Design review of a minibinder against an aspartate carbamoyltransferase regulatory chain

The target is the aspartate carbamoyltransferase regulatory chain, or one domain of it, from a Candidatus Woesearchaeota archaeon. The site spans a helical patch, exposed strands and their charged loops.

Target sequence: MAENKGLMVQKIENGIVIDHIPKMASSRIVRMLHLHDRFEFYNGINCRSNKLGRKDFIKIVKGDLSNEELNKIAMVAPGATVMRIKGFEIVEKIPITISDEIKNLVKCPNTGCITNQEPYKKTHFIKLSDKPLKIKCRFCERTFKEGEFEFL

Starting 90-residue binder: MEELKEVLKLLKKAAKKRGKQLYIFIFPEDNVLSFAFAKDEESAFSFYEEFLDFYGFDEDSEPPKDKKAKVVDFGNLSDGIDELIDFLLD

This is the structural model for those sequences.
Amino acid sequence: MAENKGLMVQKIENGIVIDHIPKMASSRIVRMLHLHDRFEFYNGINCRSNKLGRKDFIKIVKGDLSNEELNKIAMVAPGATVMRIKGFEIVEKIPITISDEIKNLVKCPNTGCITNQEPYKKTHFIKLSDKPLKIKCRFCERTFKEGEFEFL
Amino acid sequence: MEELKEVLKLLKKAAKKRGKQLYIFIFPEDNVLSFAFAKDEESAFSFYEEFLDFYGFDEDSEPPKDKKAKVVDFGNLSDGIDELIDFLLD
């Protein structure tokens, strides 16, 4: 039986695969979701990809992620593919979307924003659009587009 | 770059908390990096085989050109972390 080898070969019984991560972005996902403290996982960095040229991947051996956590991946790694594995099979291709409210994930680019001053360290943005991605800071009311902000 | 270095340090600590070491697999012809927690090099070698099997995961993936990975016990690496990372990102 000549199956599509890339689709059916899984060595984990239960877990999450995050594929098609832009190269070098997987480290941010590991830190942002605290994967190092929560799971054992496989991480490929700068792997060859026909689709992207180069990509990263993360394969969580045992565990799951909440919808909120999955949606954070959409911010950091747009276009990433997330799959749930059960019984050594891909059972779900999980849709991920950028949430309408983005809390404590993005640093406000406005250096004068109160969120960049002590004691405030918490941020809150509202998504204005997806394509192009535009967000507005709830504290200083300024709007920023993709490429204009950094993650905490 | 700096975030990868931070994560590797966090992973080293996390491996020790689990009674394991952080092993790094380096494919220098393609500048590919992978890593796993393992108790020893022999156990880490099984991860290398699983990593190669991952390249059969979908049609998008291509295996590294390298026939063998270089295996580094990062848990015992004292210095040269920055140089290793800089090499991988060159």
């Amino acid at each position: 039986m000549a199956e599509n080898k890339g689709l059916m070969v899984q060595k984990i019984e239960n877990g999450i695969v995050i594929d098609h991560i832009p190269k070098m972005a997987s480290s941010r996902i590991v830190r942002m979701l605290h994967l190092h403290d929560r799971f054992e996982f496989y991480n490929g960095i700068n792997c060859r990809s026909n689709k992207l040229g180069r990509k990263d991947f993360i394969k969580i051996v045992k565990g799951d992620l909440s919808n909120e956590e999955l949606n954070k991946i959409a911010m950091v790694a747009p276009g990433a593919t997330v799959m749930r594995i059960k019984g050594f099979e891909i059972v779900e291709k999980i849709p991920i979307t950028i949430s309408d409210e983005i809390k404590n994930l993005v640093k406000c680019p406005n250096t004068g924003c109160i969120t960049n001053q002590e004691p405030y360290k918490k941020t809150h943005f509202i998504k204005l659009s997806d394509k192009p991605l535009k967000i507005k800071c709830r504290f200083c009311e300024r709007t920023f587009k993709e490429g204009e902000f950094e993650f905490l | 770059m700096e975030e990868l270095k931070e994560v590797l340090k966090l992973l080293k600590k996390a491996a020790k908390k689990r009674g394991k070491q952080l092993y790094i697999f380096i494919f220098p012809e393609d500048n590919v990096l992978s890593f796993a927690f393992a108790k020893d090099e022999e156990s880490a070698f099984s991860f290398y085989e699983e990593f190669l099997d991952f390249y059969g995961f979908d049609e998008d993936s291509e295996p590294p050109k390298d026939k063998k990975a270089k295996v580094v016990d990062f848990g015992n690496l004292s210095d040269g972390i920055d140089e290793l990372i800089d090499f991988l990102l060159d």

The binder's first helix lies against target S27, R28, R31 and H36. Its second strand follows target E40 to C47, its second helix covers target Y42 and F57, and the following loop reaches target R48 to K55. Every structure and binding outcome here is computed, and none is measured.

Round 1 makes F37H, where the binder's phenylalanine rests against target E40. Predicted binding is about unchanged, and F37 stays. The histidine only grazes E40, suggesting that this contact matters little.

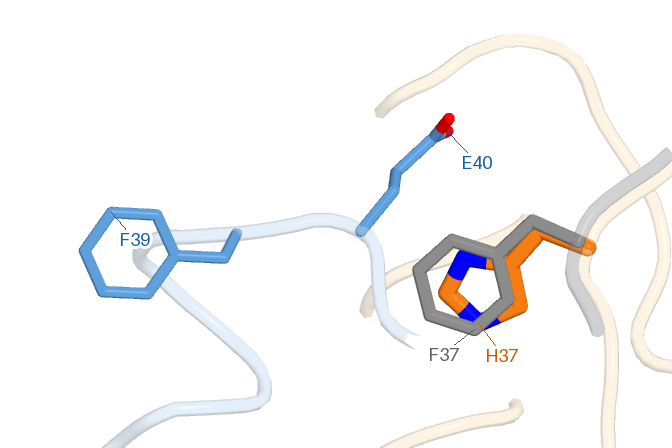
F37H beside target F39 and E40, with the old side chain gray, the new one orange and target residues blue. These views use one predicted model apiece and draw its polar contacts as dashes; the text counts only contacts that most of the models share.

Round 2 tries S34A in the strand, replacing a serine that hydrogen-bonds to the backbone of target N43. The variant is predicted to bind better and becomes the working design. Alanine only brushes target N43 and G44, but binder F35 gains a backbone hydrogen bond with N43, while binder L4 and A36 meet target I45 and Y42 respectively. A small nonpolar side chain may let the strands settle together.

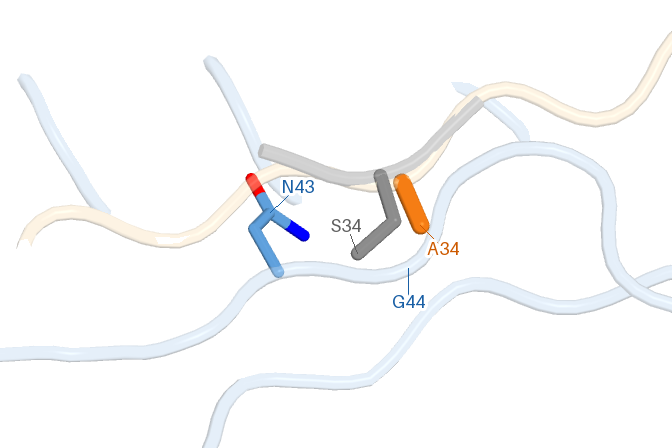
S34A with target N43 and G44.

In round 3, E50D shortens a second-helix residue that touches target K11 and forms a salt bridge with target K59. The swap is computed to be neutral and is not kept. Aspartate preserves both contacts, so the extra length seems unnecessary.

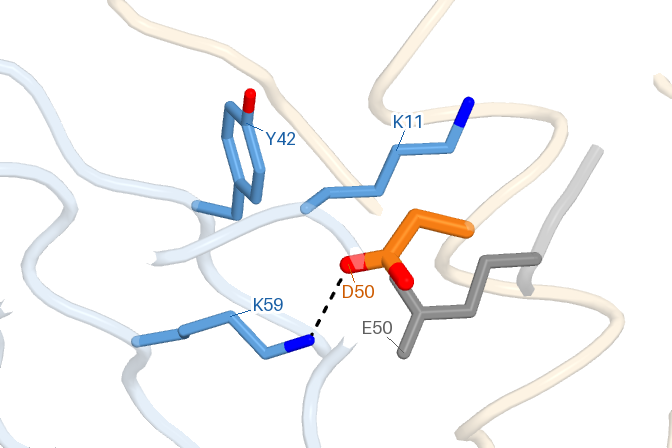
E50D with target K11, Y42 and K59.

Round 4 combines E3W, L10N, D30W and Y55V. Binder E3 pairs with target R28 and R31, L10 touches target H36, D30 pairs with target R48, and Y55 lies on target F57 and K59. The set is predicted to weaken binding greatly and is dropped. No reliable pose emerges. Losing acids opposite arginines along with nonpolar packing is a plausible cause, but no swap can be singled out.

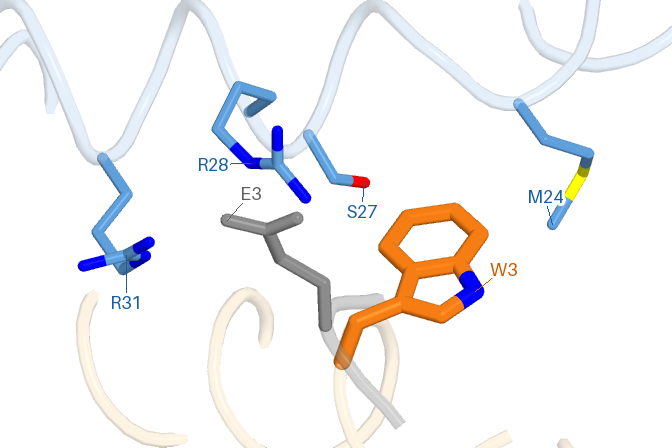
E3W laid onto the earlier design's pose, with target M24, S27, R28 and R31.

Round 5 brings S43G, F51V, Y55D and D60S. The backbone of binder S43 bonds to target Y42, F51 and Y55 share target F57, and D60 engages target S49 to K51 and K55. Together the swaps are expected to hurt, and none is kept. V51 loses target C47, D55 sits near the like-charged target D19, and S60 retains backbone bonds to target N50 but no salt bridge. Any of these could contribute.

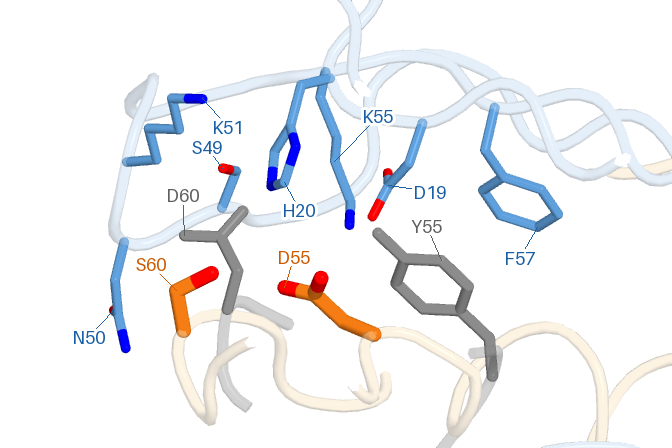
D60S and Y55D with target D19, H20, S49, N50, K51, K55 and F57.

Round 6 tests F37I. In the working design, F37 now contacts target H36 and F41 and pairs backbones with F41. The swap is predicted to destabilize the complex and is set aside. Isoleucine finds no lasting contact, and binder L33 loses its packing against target I45. Since histidine is tolerated in the starting design, a flat ring may fit better than a branched chain.

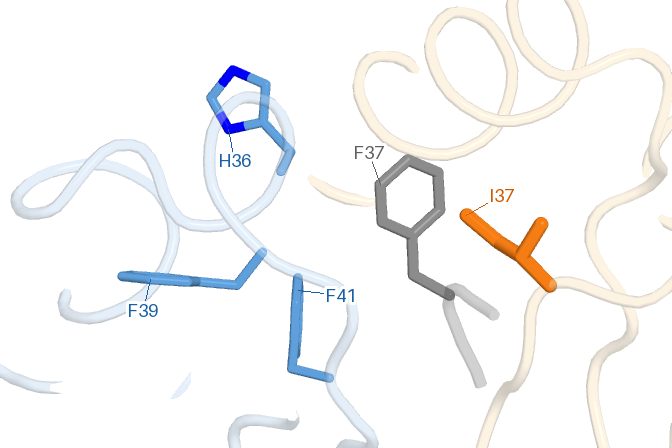
F37I with target H36, F39 and F41.

In round 7, Y55G removes the loop ring lying on target F57 and K59. This is computed to be unfavorable, so Y55 remains. Glycine scarcely reaches K59. Lost packing and a looser loop are likely reasons, consistent with the earlier sets that put valine or aspartate here.

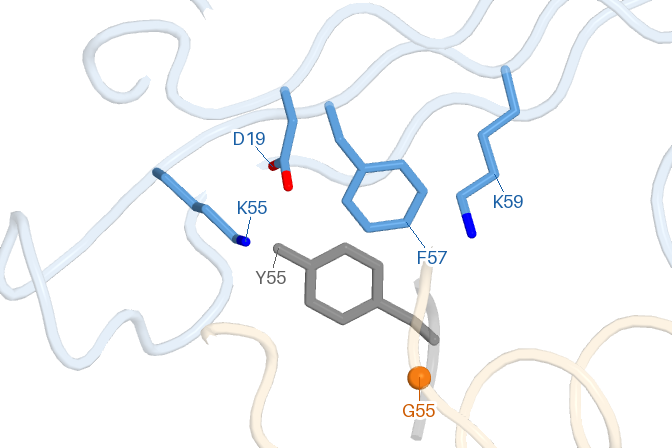
Y55G with target D19, K55, F57 and K59.

Round 8 makes A38L at a strand position just within reach of target E40 and Y42. The variant is predicted to bind worse and is dropped. Leucine merely skims Y42, and binder F37 loses its backbone bond with target F41. The added bulk may disturb the strand without adding useful packing.

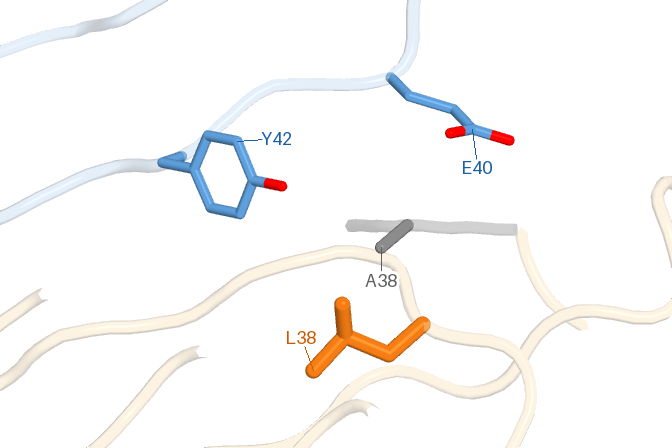
A38L with target E40 and Y42.

Round 9 joins F35M, G56V, F57I and E62K. Binder F35 contacts target F41, N43 and I45, while G56 has no steady partner. Binder F57 touches target V17, K59 and I90, and E62 pairs with target R48. Predicted binding holds level, and the working design stands. M35 keeps target N43 and I45, V56 stays free, and I57 meets target M83. K62 faces the like charge of target R48 but bonds to target N50, so gains and losses may cancel.

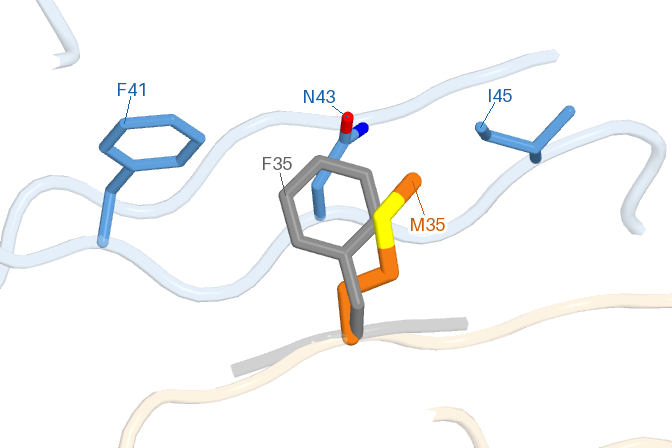
F35M with target F41, N43 and I45.

Round 10 applies D30Y, F35Q, F47Q and P64A. Binder D30 engages target R48 and R54, F35 pairs backbones with target N43, F47 covers target Y42 and F57, and P64 grazes target R48. The combination is predicted to weaken binding and is not kept. The pose shifts, Y30 lacks the salt bridge, Q35 loses the backbone bond, and Q47 hardly meets target Y42. The cost may be spread across these losses.

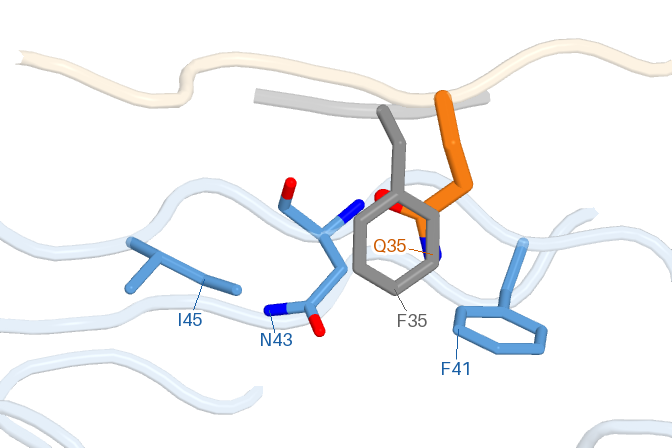
F35Q with target F41, N43 and I45.

In round 11, A36F enlarges a strand residue resting on target Y42. It is expected to neither help nor hurt, and A36 stays. The ring still meets Y42, but neighboring strand residues lose contacts with target F41 and I45, perhaps offsetting any benefit.

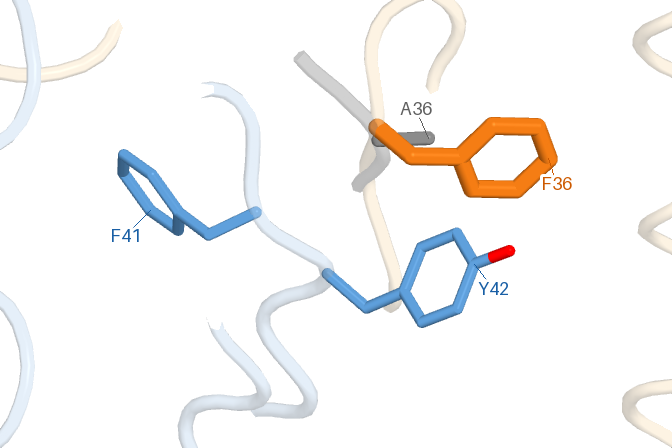
A36F with target F41 and Y42.

Round 12 tries L4E, where the first-helix leucine touches target I45. The swap is computed to be unfavorable and is discarded. Glutamate instead meets target M24 and hydrogen-bonds to target S27, which probably fails to repay placing a charge beside a nonpolar patch.

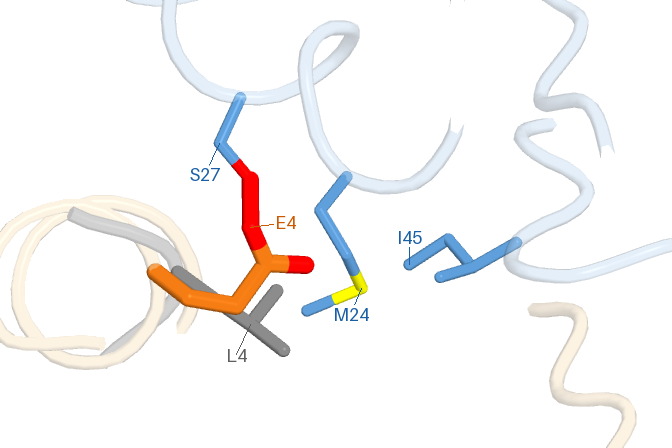
L4E with target M24, S27 and I45.

Round 13 combines E3N, L11F, A38R and E50I. Binder E3 pairs with target R28 and R31, L11 contacts target H36 and F41, A38 grazes target E40 and Y42, and E50 pairs with target K59. The variant is predicted to bind much worse and is dropped. F11 adds target V30 and R38 pairs with target E40, but N3 and I50 lose their salt bridges. Those losses may dominate, though bulk at position 38 could also contribute.

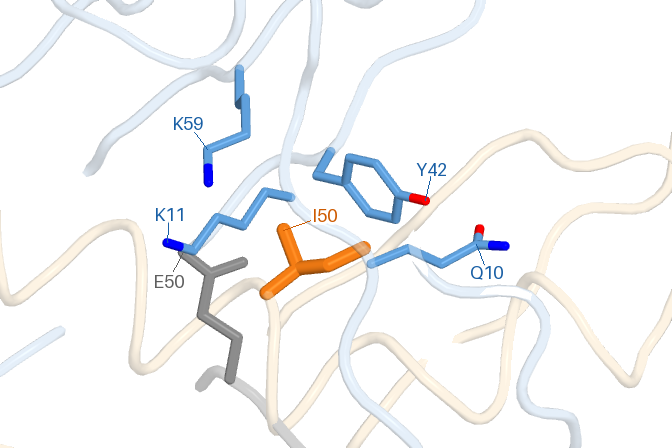
E50I with target Q10, K11, Y42 and K59.

Round 14 makes L11S, A36F, D60L and S61E. Binder L11 lies on target H36 and F41, and A36 on target Y42, while D60 and S61 both engage target K55. Computed binding is about the same, and nothing is carried forward. In a shifted pose, S11 has little contact, F36 keeps target Y42, and L60 meets target R48, which E61 brushes. The contacts do not explain why losing the loop's polar network costs so little.

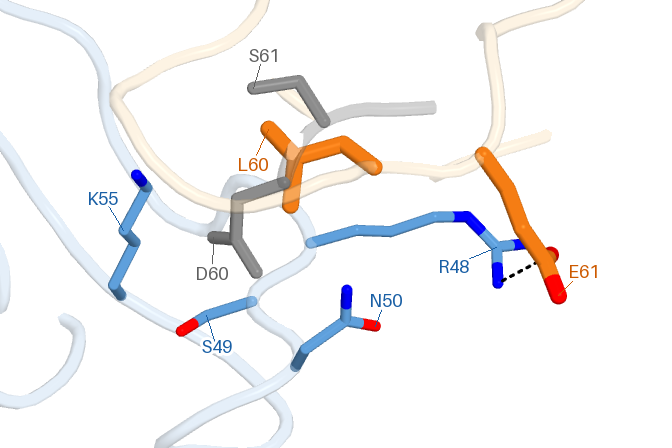
D60L and S61E with target R48, S49, N50 and K55, the old binder laid onto the new pose.

In round 15, K65W replaces a loop lysine lying against target R48. The swap is expected to hurt, so K65 remains. Tryptophan has no stable partner, while binder D60 and S61 gain contacts. The bulky ring may rearrange the loop, but the cause is unclear.

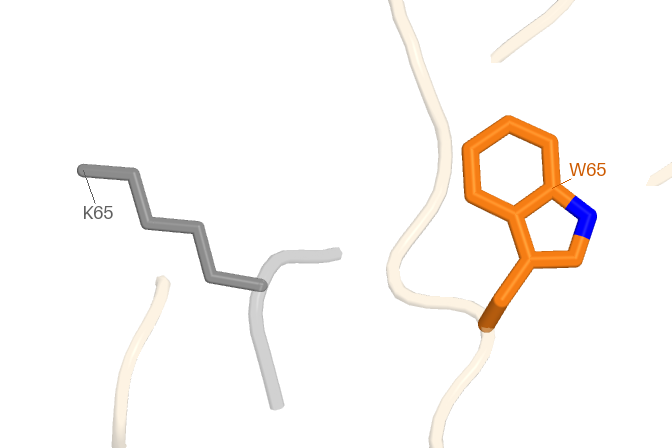
K65W, the old binder laid onto the new pose, with no target residue near enough to draw.

Round 16 brings R18K, K20Q, A34K and E59P. Binder R18 bonds to the backbone of target D37, K20 touches target E40, A34 brushes target N43 and G44, and E59 grazes target N50. The set is predicted to destabilize the complex severely and is dropped. The binder cannot be placed with confidence. Lysine at position 34 may crowd the paired strands, although this round does not isolate it.

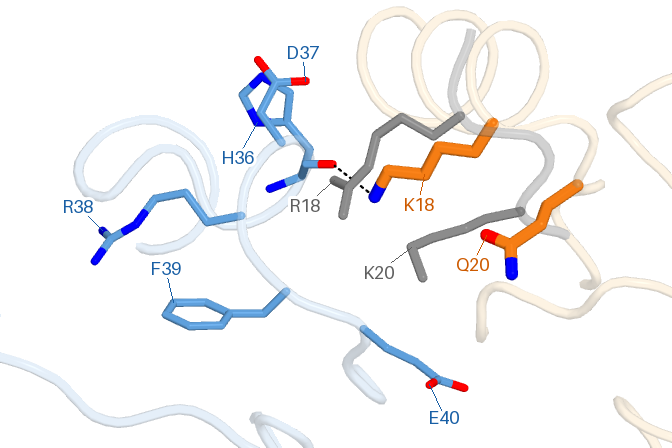
R18K and K20Q with target H36, D37, R38, F39 and E40.

Round 17 applies E6K, V32I, F54D and G56L. Binder E6 grazes target R31, V32 rests on target C47, and F54 and G56 have no steady partners. The set is predicted to strengthen binding and becomes the working design. I32 keeps target C47, L56 reaches target F57, D54 stays free, and K6 sits near the like-charged target R31. Added nonpolar packing may explain the gain, but credit belongs to the set.

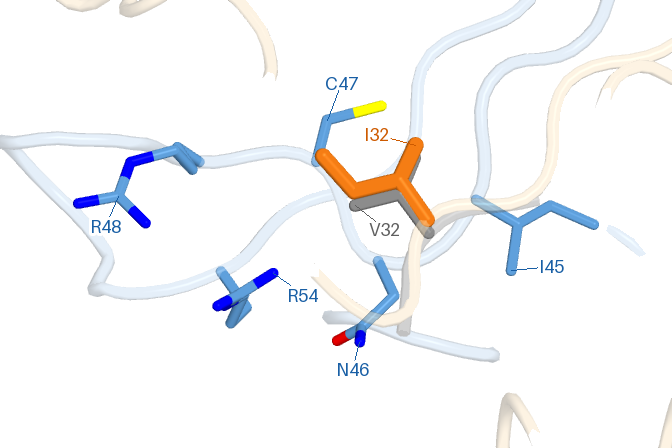
V32I with target I45, N46, C47, R48 and R54.

The best design overall carries S34A together with E6K, V32I, F54D and G56L. It is predicted to bind far better than the start, with a confidently modelled interface.

Final sequence: MEELKKVLKLLKKAAKKRGKQLYIFIFPEDNILAFAFAKDEESAFSFYEEFLDDYLFDEDSEPPKDKKAKVVDFGNLSDGIDELIDFLLD

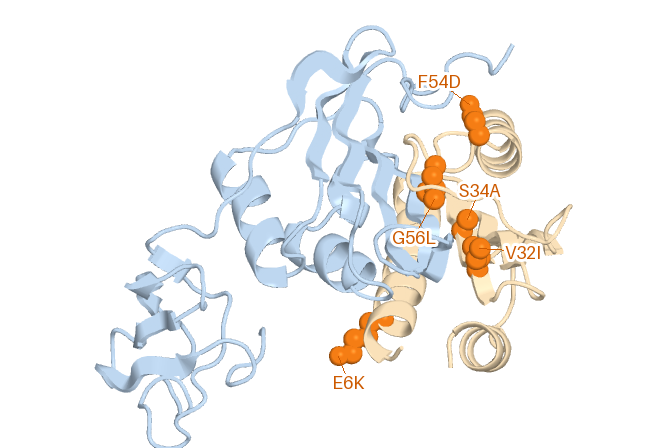
The whole final complex, with the target pale blue, the binder pale orange and side chains that differ from the start as orange spheres.

The predictions favor a binder strand that pairs its backbone with target F41, N43 and I45 through positions 37, 35 and 33. Along it they favor alanine at 34, a small residue at 38 and a flat ring at 37. Around it they favor nonpolar packing, with binder L4 on target I45, and binder F47, F51, Y55 and L56 over target Y42, C47 and F57. Of these packing residues, only L4 and Y55 are tested alone.

Grouped swaps suggest keeping acids at binder positions 3, 30 and 50, opposite target R31, R48 and K59 respectively, while the loop acids at 60 and 62 appear more replaceable. The predictions disfavor glutamate at 4, isoleucine at 37, bulk at 38, glycine at 55, tryptophan at 65 and, less certainly, a long charged side chain at 34.